# Reading a minibinder's interface with Mediator subunit 31

The target is subunit 31 of Mediator, the complex that helps regulate transcription by RNA polymerase II, here from Agaricomycetes fungi.

Target sequence: MSQPEDPRAANRARFELELEFVQSLANPFYLHSLAQQNILNQPAFINYLNYLQYWKDKDYARFILYPHALHHLDLLQHAQFRAEIGKDEWREYLNQKQFDHWRTWREPKRPSAVQPSNSQPNSNNIRLS

The site is mostly helical, mixing hydrophobic and aromatic side chains with histidines and charged residues. A 63-residue minibinder meets it with two helices.

Starting binder: QSIVEVLRQAIDEFYEALDEAREKARRSGSSSFEDLILEANNETYERMERRLEEVRREERRAR

Modelled complex:
């Protein structure tokens, strides 16, 4: 863990880490894995998600590339959603909704840098990670 | 209507609202895409919350 040389560097590092984490919540496979590992219902994790709600404020939401990340952040407040995302059918349902959305997205007029890191060899652009 | 059905409906409505927000930004020339996304999220979430409350109320009456 690097030590920042001033308070603004520490805040920037935290900002980037939290942004990356919030955006990872868009990934149905990641959410499903967290549920399978019994992480979603841990009080510390739920408290962290509550802390991350500030990303819904306009000044922070502007940096979110995946709008459904914030939607999932809201849904994760509900115990029933945390339980359902542990089921394969819910992972597939969310994955299909995201695929259908991107497939009909013909001409984005906004940032084209919404793609996740594509270092994986698994062949098609519908994977989010 | 069950809690699971309400959750699924909220997700379906979110994606519809997201498409509508994009069309609205395109037509009006709005520069604040973030505002439209936040509106879509808040509206679908608030609708979901109302439906969940209705489901819970119905469950209490059905005993």
């Amino acid at each position: 863990m690097s030590q920042p040389e001033d308070p603004r560097a520490a805040n920037r590092a935290r900002f980037e880490l939290e942004l990356e984490f919030v955006q990872s919540l868009a990934n149905p496979f990641y959410l499903h894995s967290l549920a399978q590992q019994n992480i979603l219902n841990q009080p510390a994790f739920i408290n962290y998600l509550n802390y991350l709600q500030y990303w819904k404020d306009k000044d922070y939401a502007r940096f979110i590339l995946y709008p459904h990340a914030l939607h999932h952040l809201d849904l994760l407040q509900h115990a029933q959603f945390r339980a359902e995302i542990g089921k394969d059918e819910w992972r597939e349902y969310l994955n299909q909704k995201q695929f259908d959305h991107w497939r009909t997205w013909r001409e984005p007029k906004r940032p084209s840098a919404v793609q996740p890191s594509n270092s994986q060899p698994n062949s098609n652009n519908i994977r989010l990670s | 209507q069950s809690i699971v059905e309400v959750l699924r409906q909220a997700i379906d409505e979110f994606y519809e609202a997201l498409d509508e927000a994009r069309e609205k930004a395109r037509r009006s020339g709005s520069s604040s895409f973030e505002d439209l996304i936040l509106e879509a999220n808040n509206e679908t979430y608030e609708r979901m919350e109302r439906r969940l409350e209705e489901v819970r109320r119905e469950e209490r009456r059905a005993r």

Each mutant edits the template, meaning the best binder so far. All structures and effects on binding are computed at the interface, not measured.

## 1. R8E

Problem: Would R8E be predicted to bind less well than the template?

Solution: Yes, far less well. In binder helix 1, R8 forms a salt bridge with target E89, and both packs against target Y93 and makes a backbone hydrogen bond with it. The mutant finds no reliable pose, probably because glutamate turns attraction to E89 into repulsion.

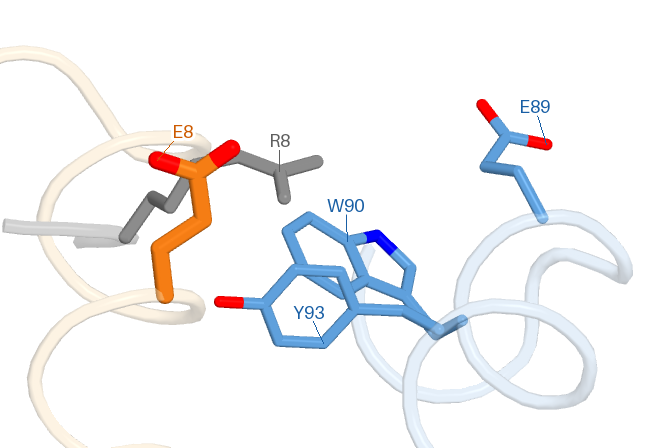
R8E beside target E89, W90 and Y93, with old side chains gray, new ones orange and target residues blue. In every panel, a dashed line is a polar contact in that particular model; a bond that most other predictions lack is treated as absent in the text.

## 2. D19E/L38G

Problem: Does D19E/L38G compromise predicted recognition of the target?

Solution: Yes, severely. Binder D19 hydrogen-bonds to target H101, which E19 only grazes. In helix 2, L38 rests against target K56, K58 and A61, while glycine holds nothing and may loosen the helix. The binder shifts, and either edit could be responsible.

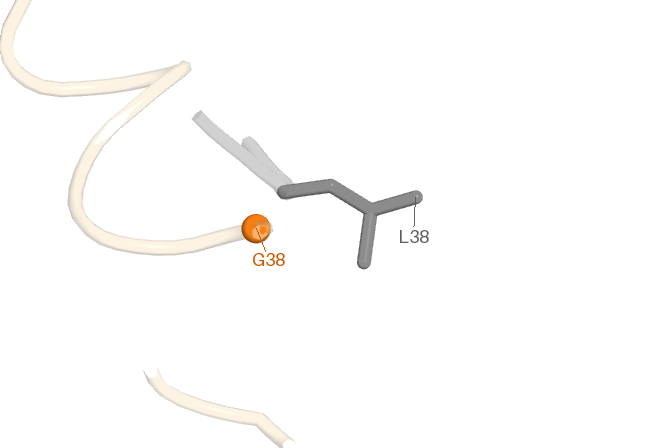
L38G, with the old binder laid onto the new pose and no target residue near enough to draw.

## 3. I11H/E34A

Problem: Does I11H/E34A push predicted affinity up or down?

Solution: Sharply down. Binder I11 nestles among target L75, W90, Y93 and L94, and E34 leans on target R62. No dependable pose remains. A bulky, polar ring may fit badly at 11, though E34A is not tested separately.

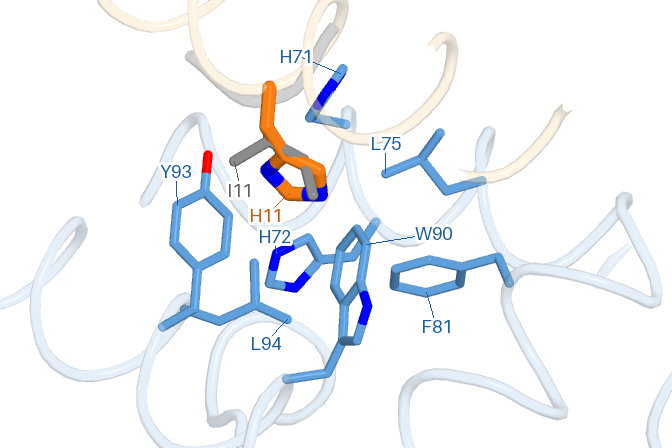
I11H among target H71, L75, F81, W90, Y93 and L94.

## 4. F14I

Problem: Compared with the template, does F14I improve predicted binding?

Solution: No, it declines greatly. Binder F14 spans target P67, H68 and H71. Isoleucine reaches only H71, and binder N41 loses its hydrogen bond to that residue. New contacts from binder A10 and L18 do not compensate. A flat ring probably suits these histidines better than a branched chain.

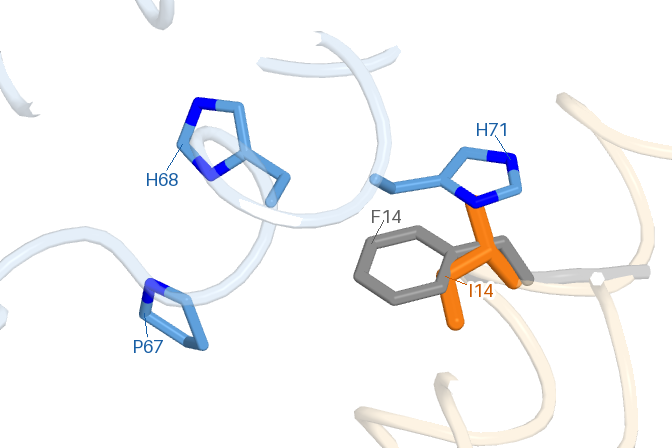
F14I beside target P67, H68 and H71.

## 5. F14Y/L18K

Problem: What is the predicted binding consequence of F14Y/L18K?

Solution: Greatly reduced binding, without a credible pose. Tyrosine adds a hydroxyl to the ring at 14, while lysine puts a charge where binder L18 lies against target P67 and H101. Either polar group could be costly to bury.

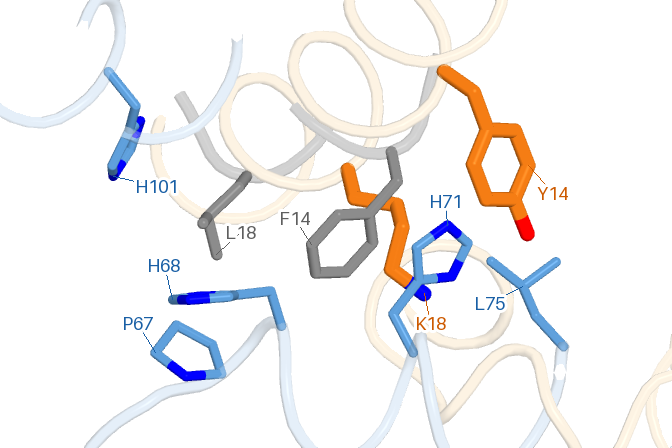
F14Y/L18K laid onto the earlier pose, near target P67, H68, H71 and H101.

## 6. L7I/R8H

Problem: Is L7I/R8H expected to improve or spoil binding?

Solution: It tends to spoil it. Binder I7 keeps leucine's contacts with target Q80, F81 and W90. Binder H8 packs against target W90 and Y93 and hydrogen-bonds to Y93, but the salt bridge to E89 disappears. That loss is a plausible cause, although L7I may contribute.

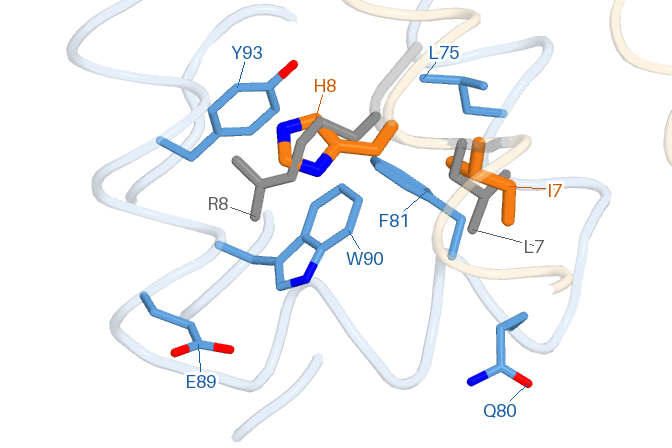
L7I/R8H near target Q80, F81, E89, W90 and Y93.

## 7. D12L/R22L

Problem: Would D12L/R22L be predicted to bind less well than the template?

Solution: Yes, much less well. Binder D12 hydrogen-bonds to target Y93 and pairs with the charge of K97; leucine merely touches K97. At 22, leucine scarcely reaches target W105, where arginine packed. The pose moves, and hydrophobic bulk seems a poor exchange for these interactions.

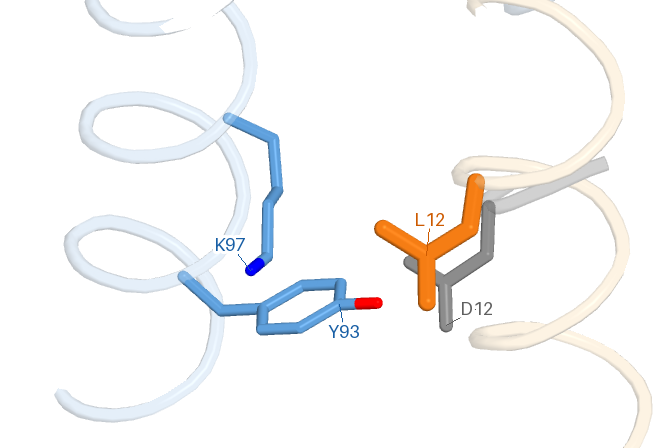
D12L beside target Y93 and K97.

## 8. F14Q/N41L

Problem: Does F14Q/N41L compromise predicted recognition?

Solution: Yes, badly. Binder Q14 touches target H68 and hydrogen-bonds to H71, but leaves P67. Binder N41 gives up hydrogen bonds to target H71 and D74 as leucine settles against P67, L70 and H71. Losing the ring, the polar bonds or both could explain the decline.

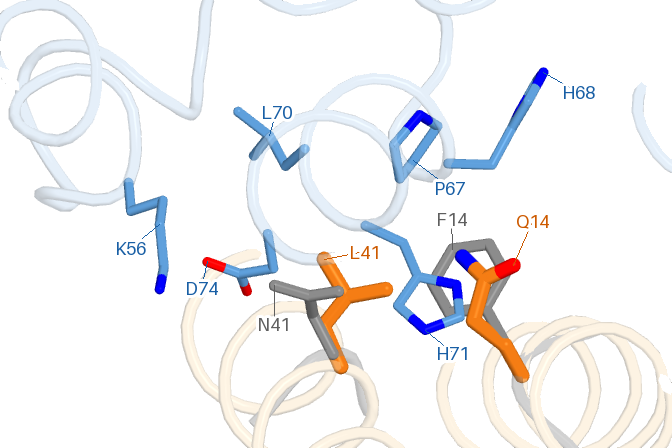
F14Q/N41L near target P67, H68, L70, H71 and D74.

## 9. R8Q/R22E

Problem: Which way does R8Q/R22E push predicted affinity?

Solution: Far down, with no trustworthy pose. Neutral glutamine cannot form a salt bridge with target E89, and glutamate replaces the arginine lying on target W105. The effects are entangled, but the result fits a preference for positive charge at binder position 8.

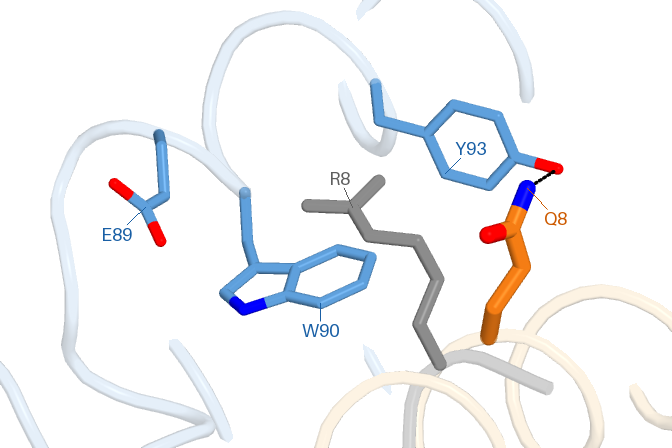
R8Q beside target E89, W90 and Y93.

## 10. F33Y/T44V

Problem: Does F33Y/T44V have better predicted binding than the template?

Solution: Yes, binding improves. In helix 2, Y33 packs against target W105 just as phenylalanine did. Binder T44 only brushes target H71, and valine makes no lasting contact. Elsewhere, binder E34 leaves target R62 and binder Y45 leaves target H78. The contacts do not explain the gain, and neither edit can be credited alone. The template now carries both.

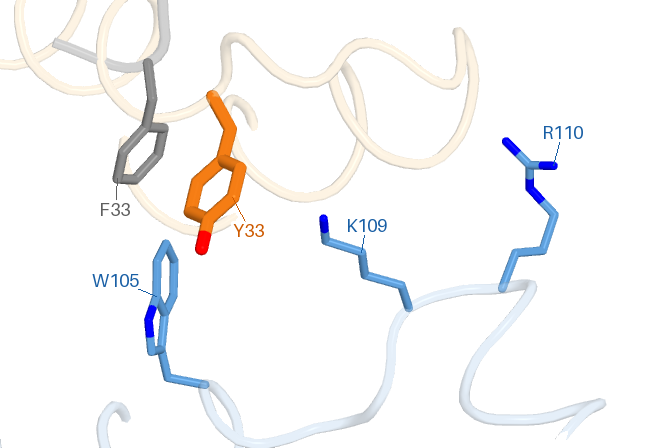
F33Y near target W105, K109 and R110.

## 11. Y15L

Problem: How would you summarise the predicted effect of Y15L?

Solution: Reduced binding. Binder Y15 stretches across target H68, K97, Q98 and H101. The smaller leucine misses Q98, and binder V4 slips away from target Q80. Some contacts form elsewhere, so the cost may reflect how the helix sits as well as lost surface.

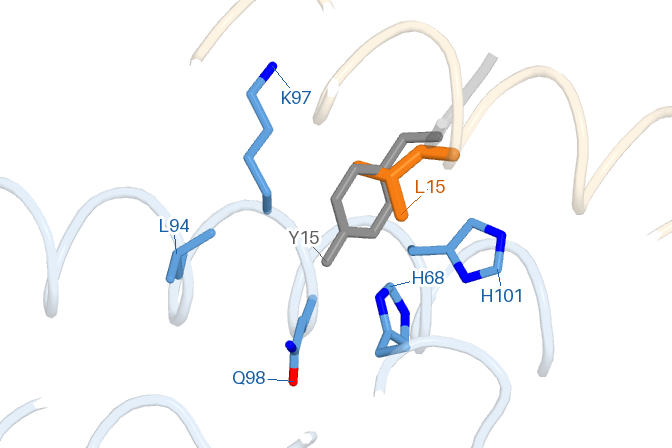
Y15L among target H68, K97, Q98 and H101.

## 12. I11T

Problem: Should we expect I11T to improve or spoil binding?

Solution: It tends to improve it. Threonine keeps isoleucine's contact with target Y93 and releases L75, W90 and L94, but gains a hydrogen bond to target H71. Binder L7 also gains packing against target W90. A small side chain with a well-placed hydroxyl apparently suits this partly polar pocket. I11T joins the template.

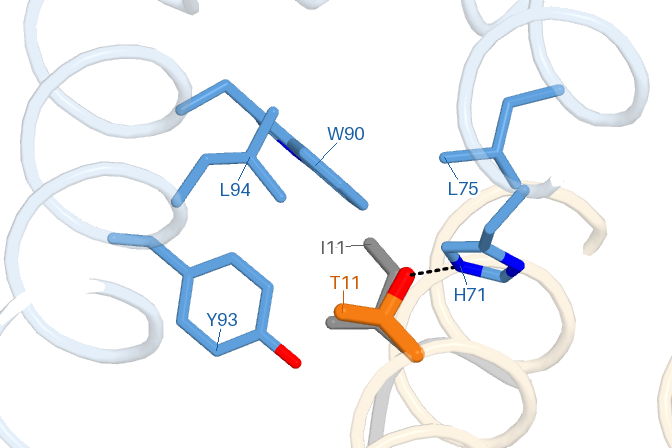
I11T among target H71, L75, W90, Y93 and L94.

## 13. F14T/E34T

Problem: Would F14T/E34T be predicted to bind less well than the template?

Solution: Yes, by a wide margin. Binder T14 hydrogen-bonds to target H71 but abandons P67 and H68. Binder position 34, previously free, now touches target A61 and R62. The resemblance to F14I suggests that losing the ring matters, though the edits are not separated.

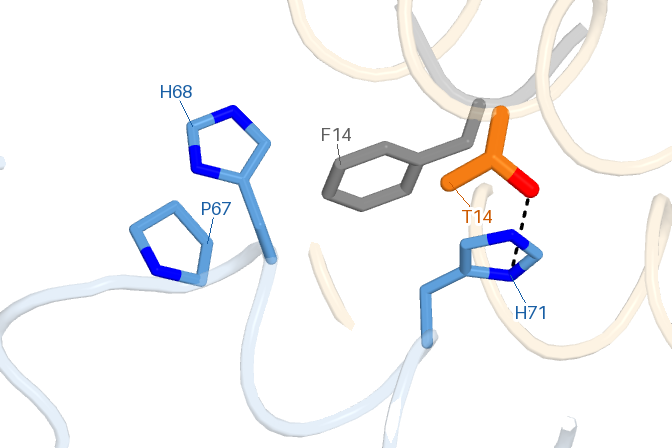
F14T beside target P67, H68 and H71.

## 14. N42F

Problem: Does N42F compromise predicted recognition?

Solution: No, recognition is essentially unaffected. Binder N42 hardly reaches target K56, and phenylalanine finds no stable partner. A large hydrophobic group seems to offer little without a surface to cover. The template keeps N42.

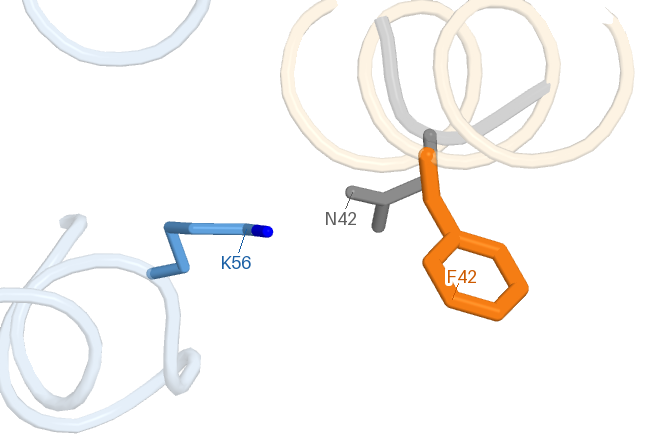
N42F near target K56.

## 15. L52S

Problem: Does L52S move predicted affinity up or down?

Solution: Steeply down. In helix 2, L52 packs against target H78. Serine instead hydrogen-bonds to target D74 in a shifted pose, where binder L38 and Y45 lose their packing. Despite new contacts around target Q98, W102 and W105, leucine's bulk seems needed to seat this helix.

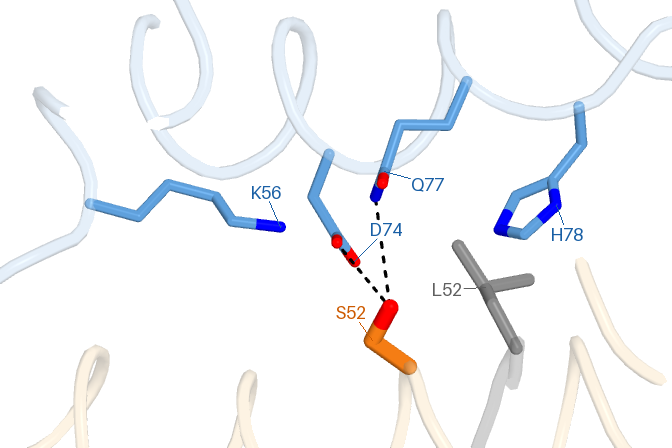
L52S near target D74, Q77 and H78, with the old binder laid onto the new pose.

## 16. L38I

Problem: Is predicted binding better with L38I than with the template?

Solution: No, it is on a par. Isoleucine keeps leucine's contact with target A61 and drops K58. Similar hydrophobic bulk appears sufficient at this position. The template retains leucine.

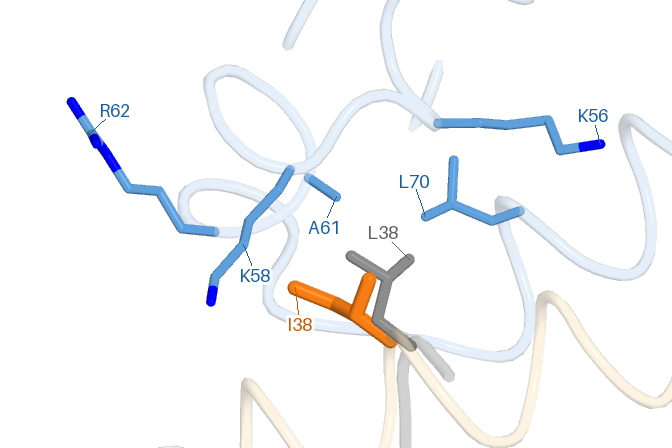
L38I near target K58, A61 and R62.

## 17. F14H/Y15T

Problem: What consequence is predicted for F14H/Y15T?

Solution: Roughly unaltered binding, so the template stands. Binder H14 leaves target P67 but keeps a flat ring against H68 and H71, which may be what this position needs. Binder T15 retains only target K97, while binder L18 picks up target H68. Given the cost of Y15L, the contacts do not explain this tolerance; one edit may offset the other.

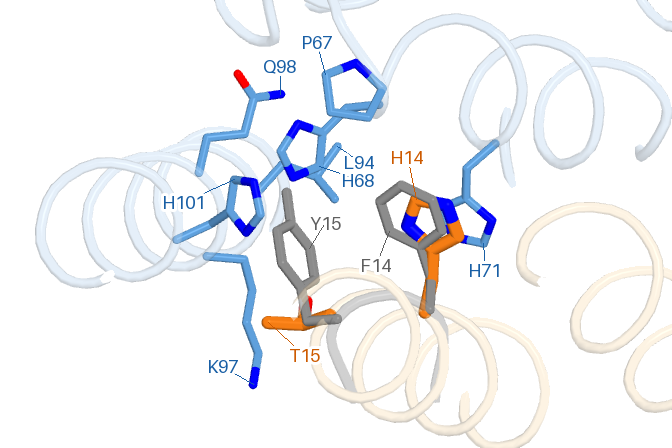
F14H/Y15T near target P67, H68, H71, K97, Q98 and H101.

## 18. R22K/I37M

Problem: Is R22K/I37M predicted to improve or spoil binding?

Solution: It seems to do neither. Lysine, long and positive like arginine, still lies against target W105. Methionine, hydrophobic like isoleucine, still covers target P67. Both chemistry and contacts are conserved, and neither edit is adopted.

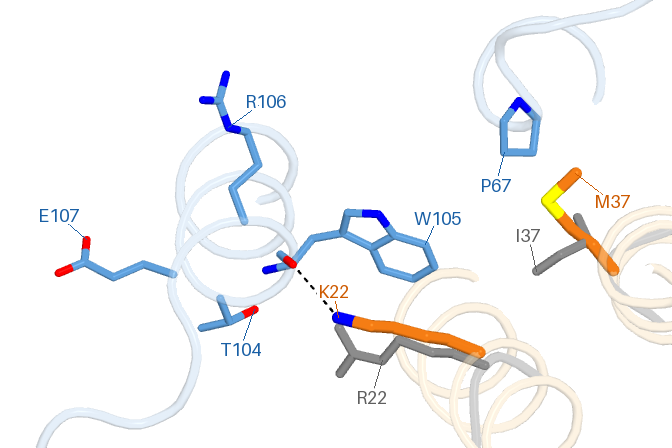
R22K/I37M near target P67 and W105.

## 19. A10H

Problem: Would A10H be predicted to bind less well than the template?

Solution: Yes, far less well. Binder A10 only skims target H71. Histidine hydrogen-bonds to it and packs against H71 and L75, but binder V4 loses target W90. The larger side chain may prop helix 1 out of place, outweighing its new contacts.

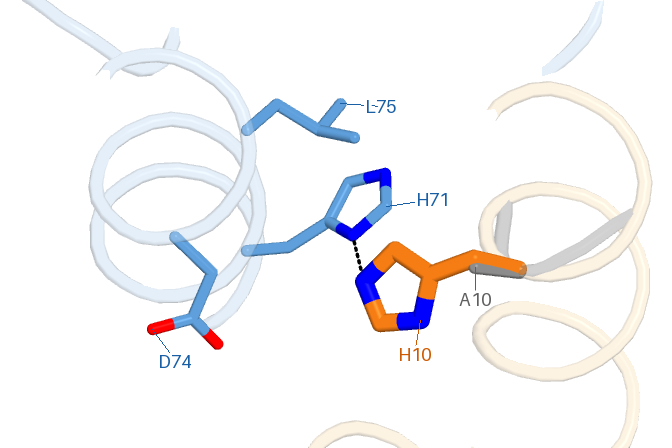
A10H beside target H71, D74 and L75.

## The resulting design

The best binder carries I11T/F33Y/T44V. It has a confidently modelled interface and is predicted to bind far better than the starting design.

Final binder: QSIVEVLRQATDEFYEALDEAREKARRSGSSSYEDLILEANNEVYERMERRLEEVRREERRAR

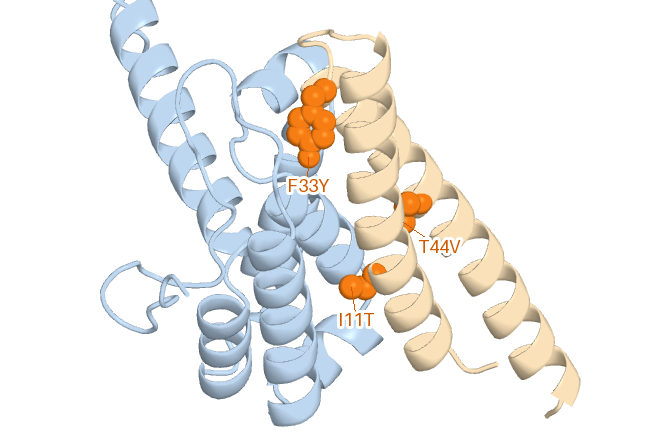
The final complex, with the target pale blue, the binder pale orange and the changed side chains as orange spheres.

## What the target wants

Along binder helix 1, the predictions favor arginine at 8 facing target E89, a small residue at 10, threonine at 11 bonding to target H71, and phenylalanine or perhaps histidine at 14 against target H68 and H71. Tyrosine at 15 outperforms leucine. Less directly, paired edits support aspartate at 12 for target Y93 and K97, leucine at 18 for target P67 and H101, and a long positive side chain at 22 for target W105.

Along binder helix 2, they favor Y33 and V44 as a pair, hydrophobic side chains at 37 and 38 against target P67 and A61, and leucine at 52 against target H78.

They argue against removing the positive charge at 8, enlarging 10, placing a branched chain at 14 or shrinking 52 to serine. An added hydrogen bond is not enough in these models: it seems to help only when the surrounding packing can accommodate it.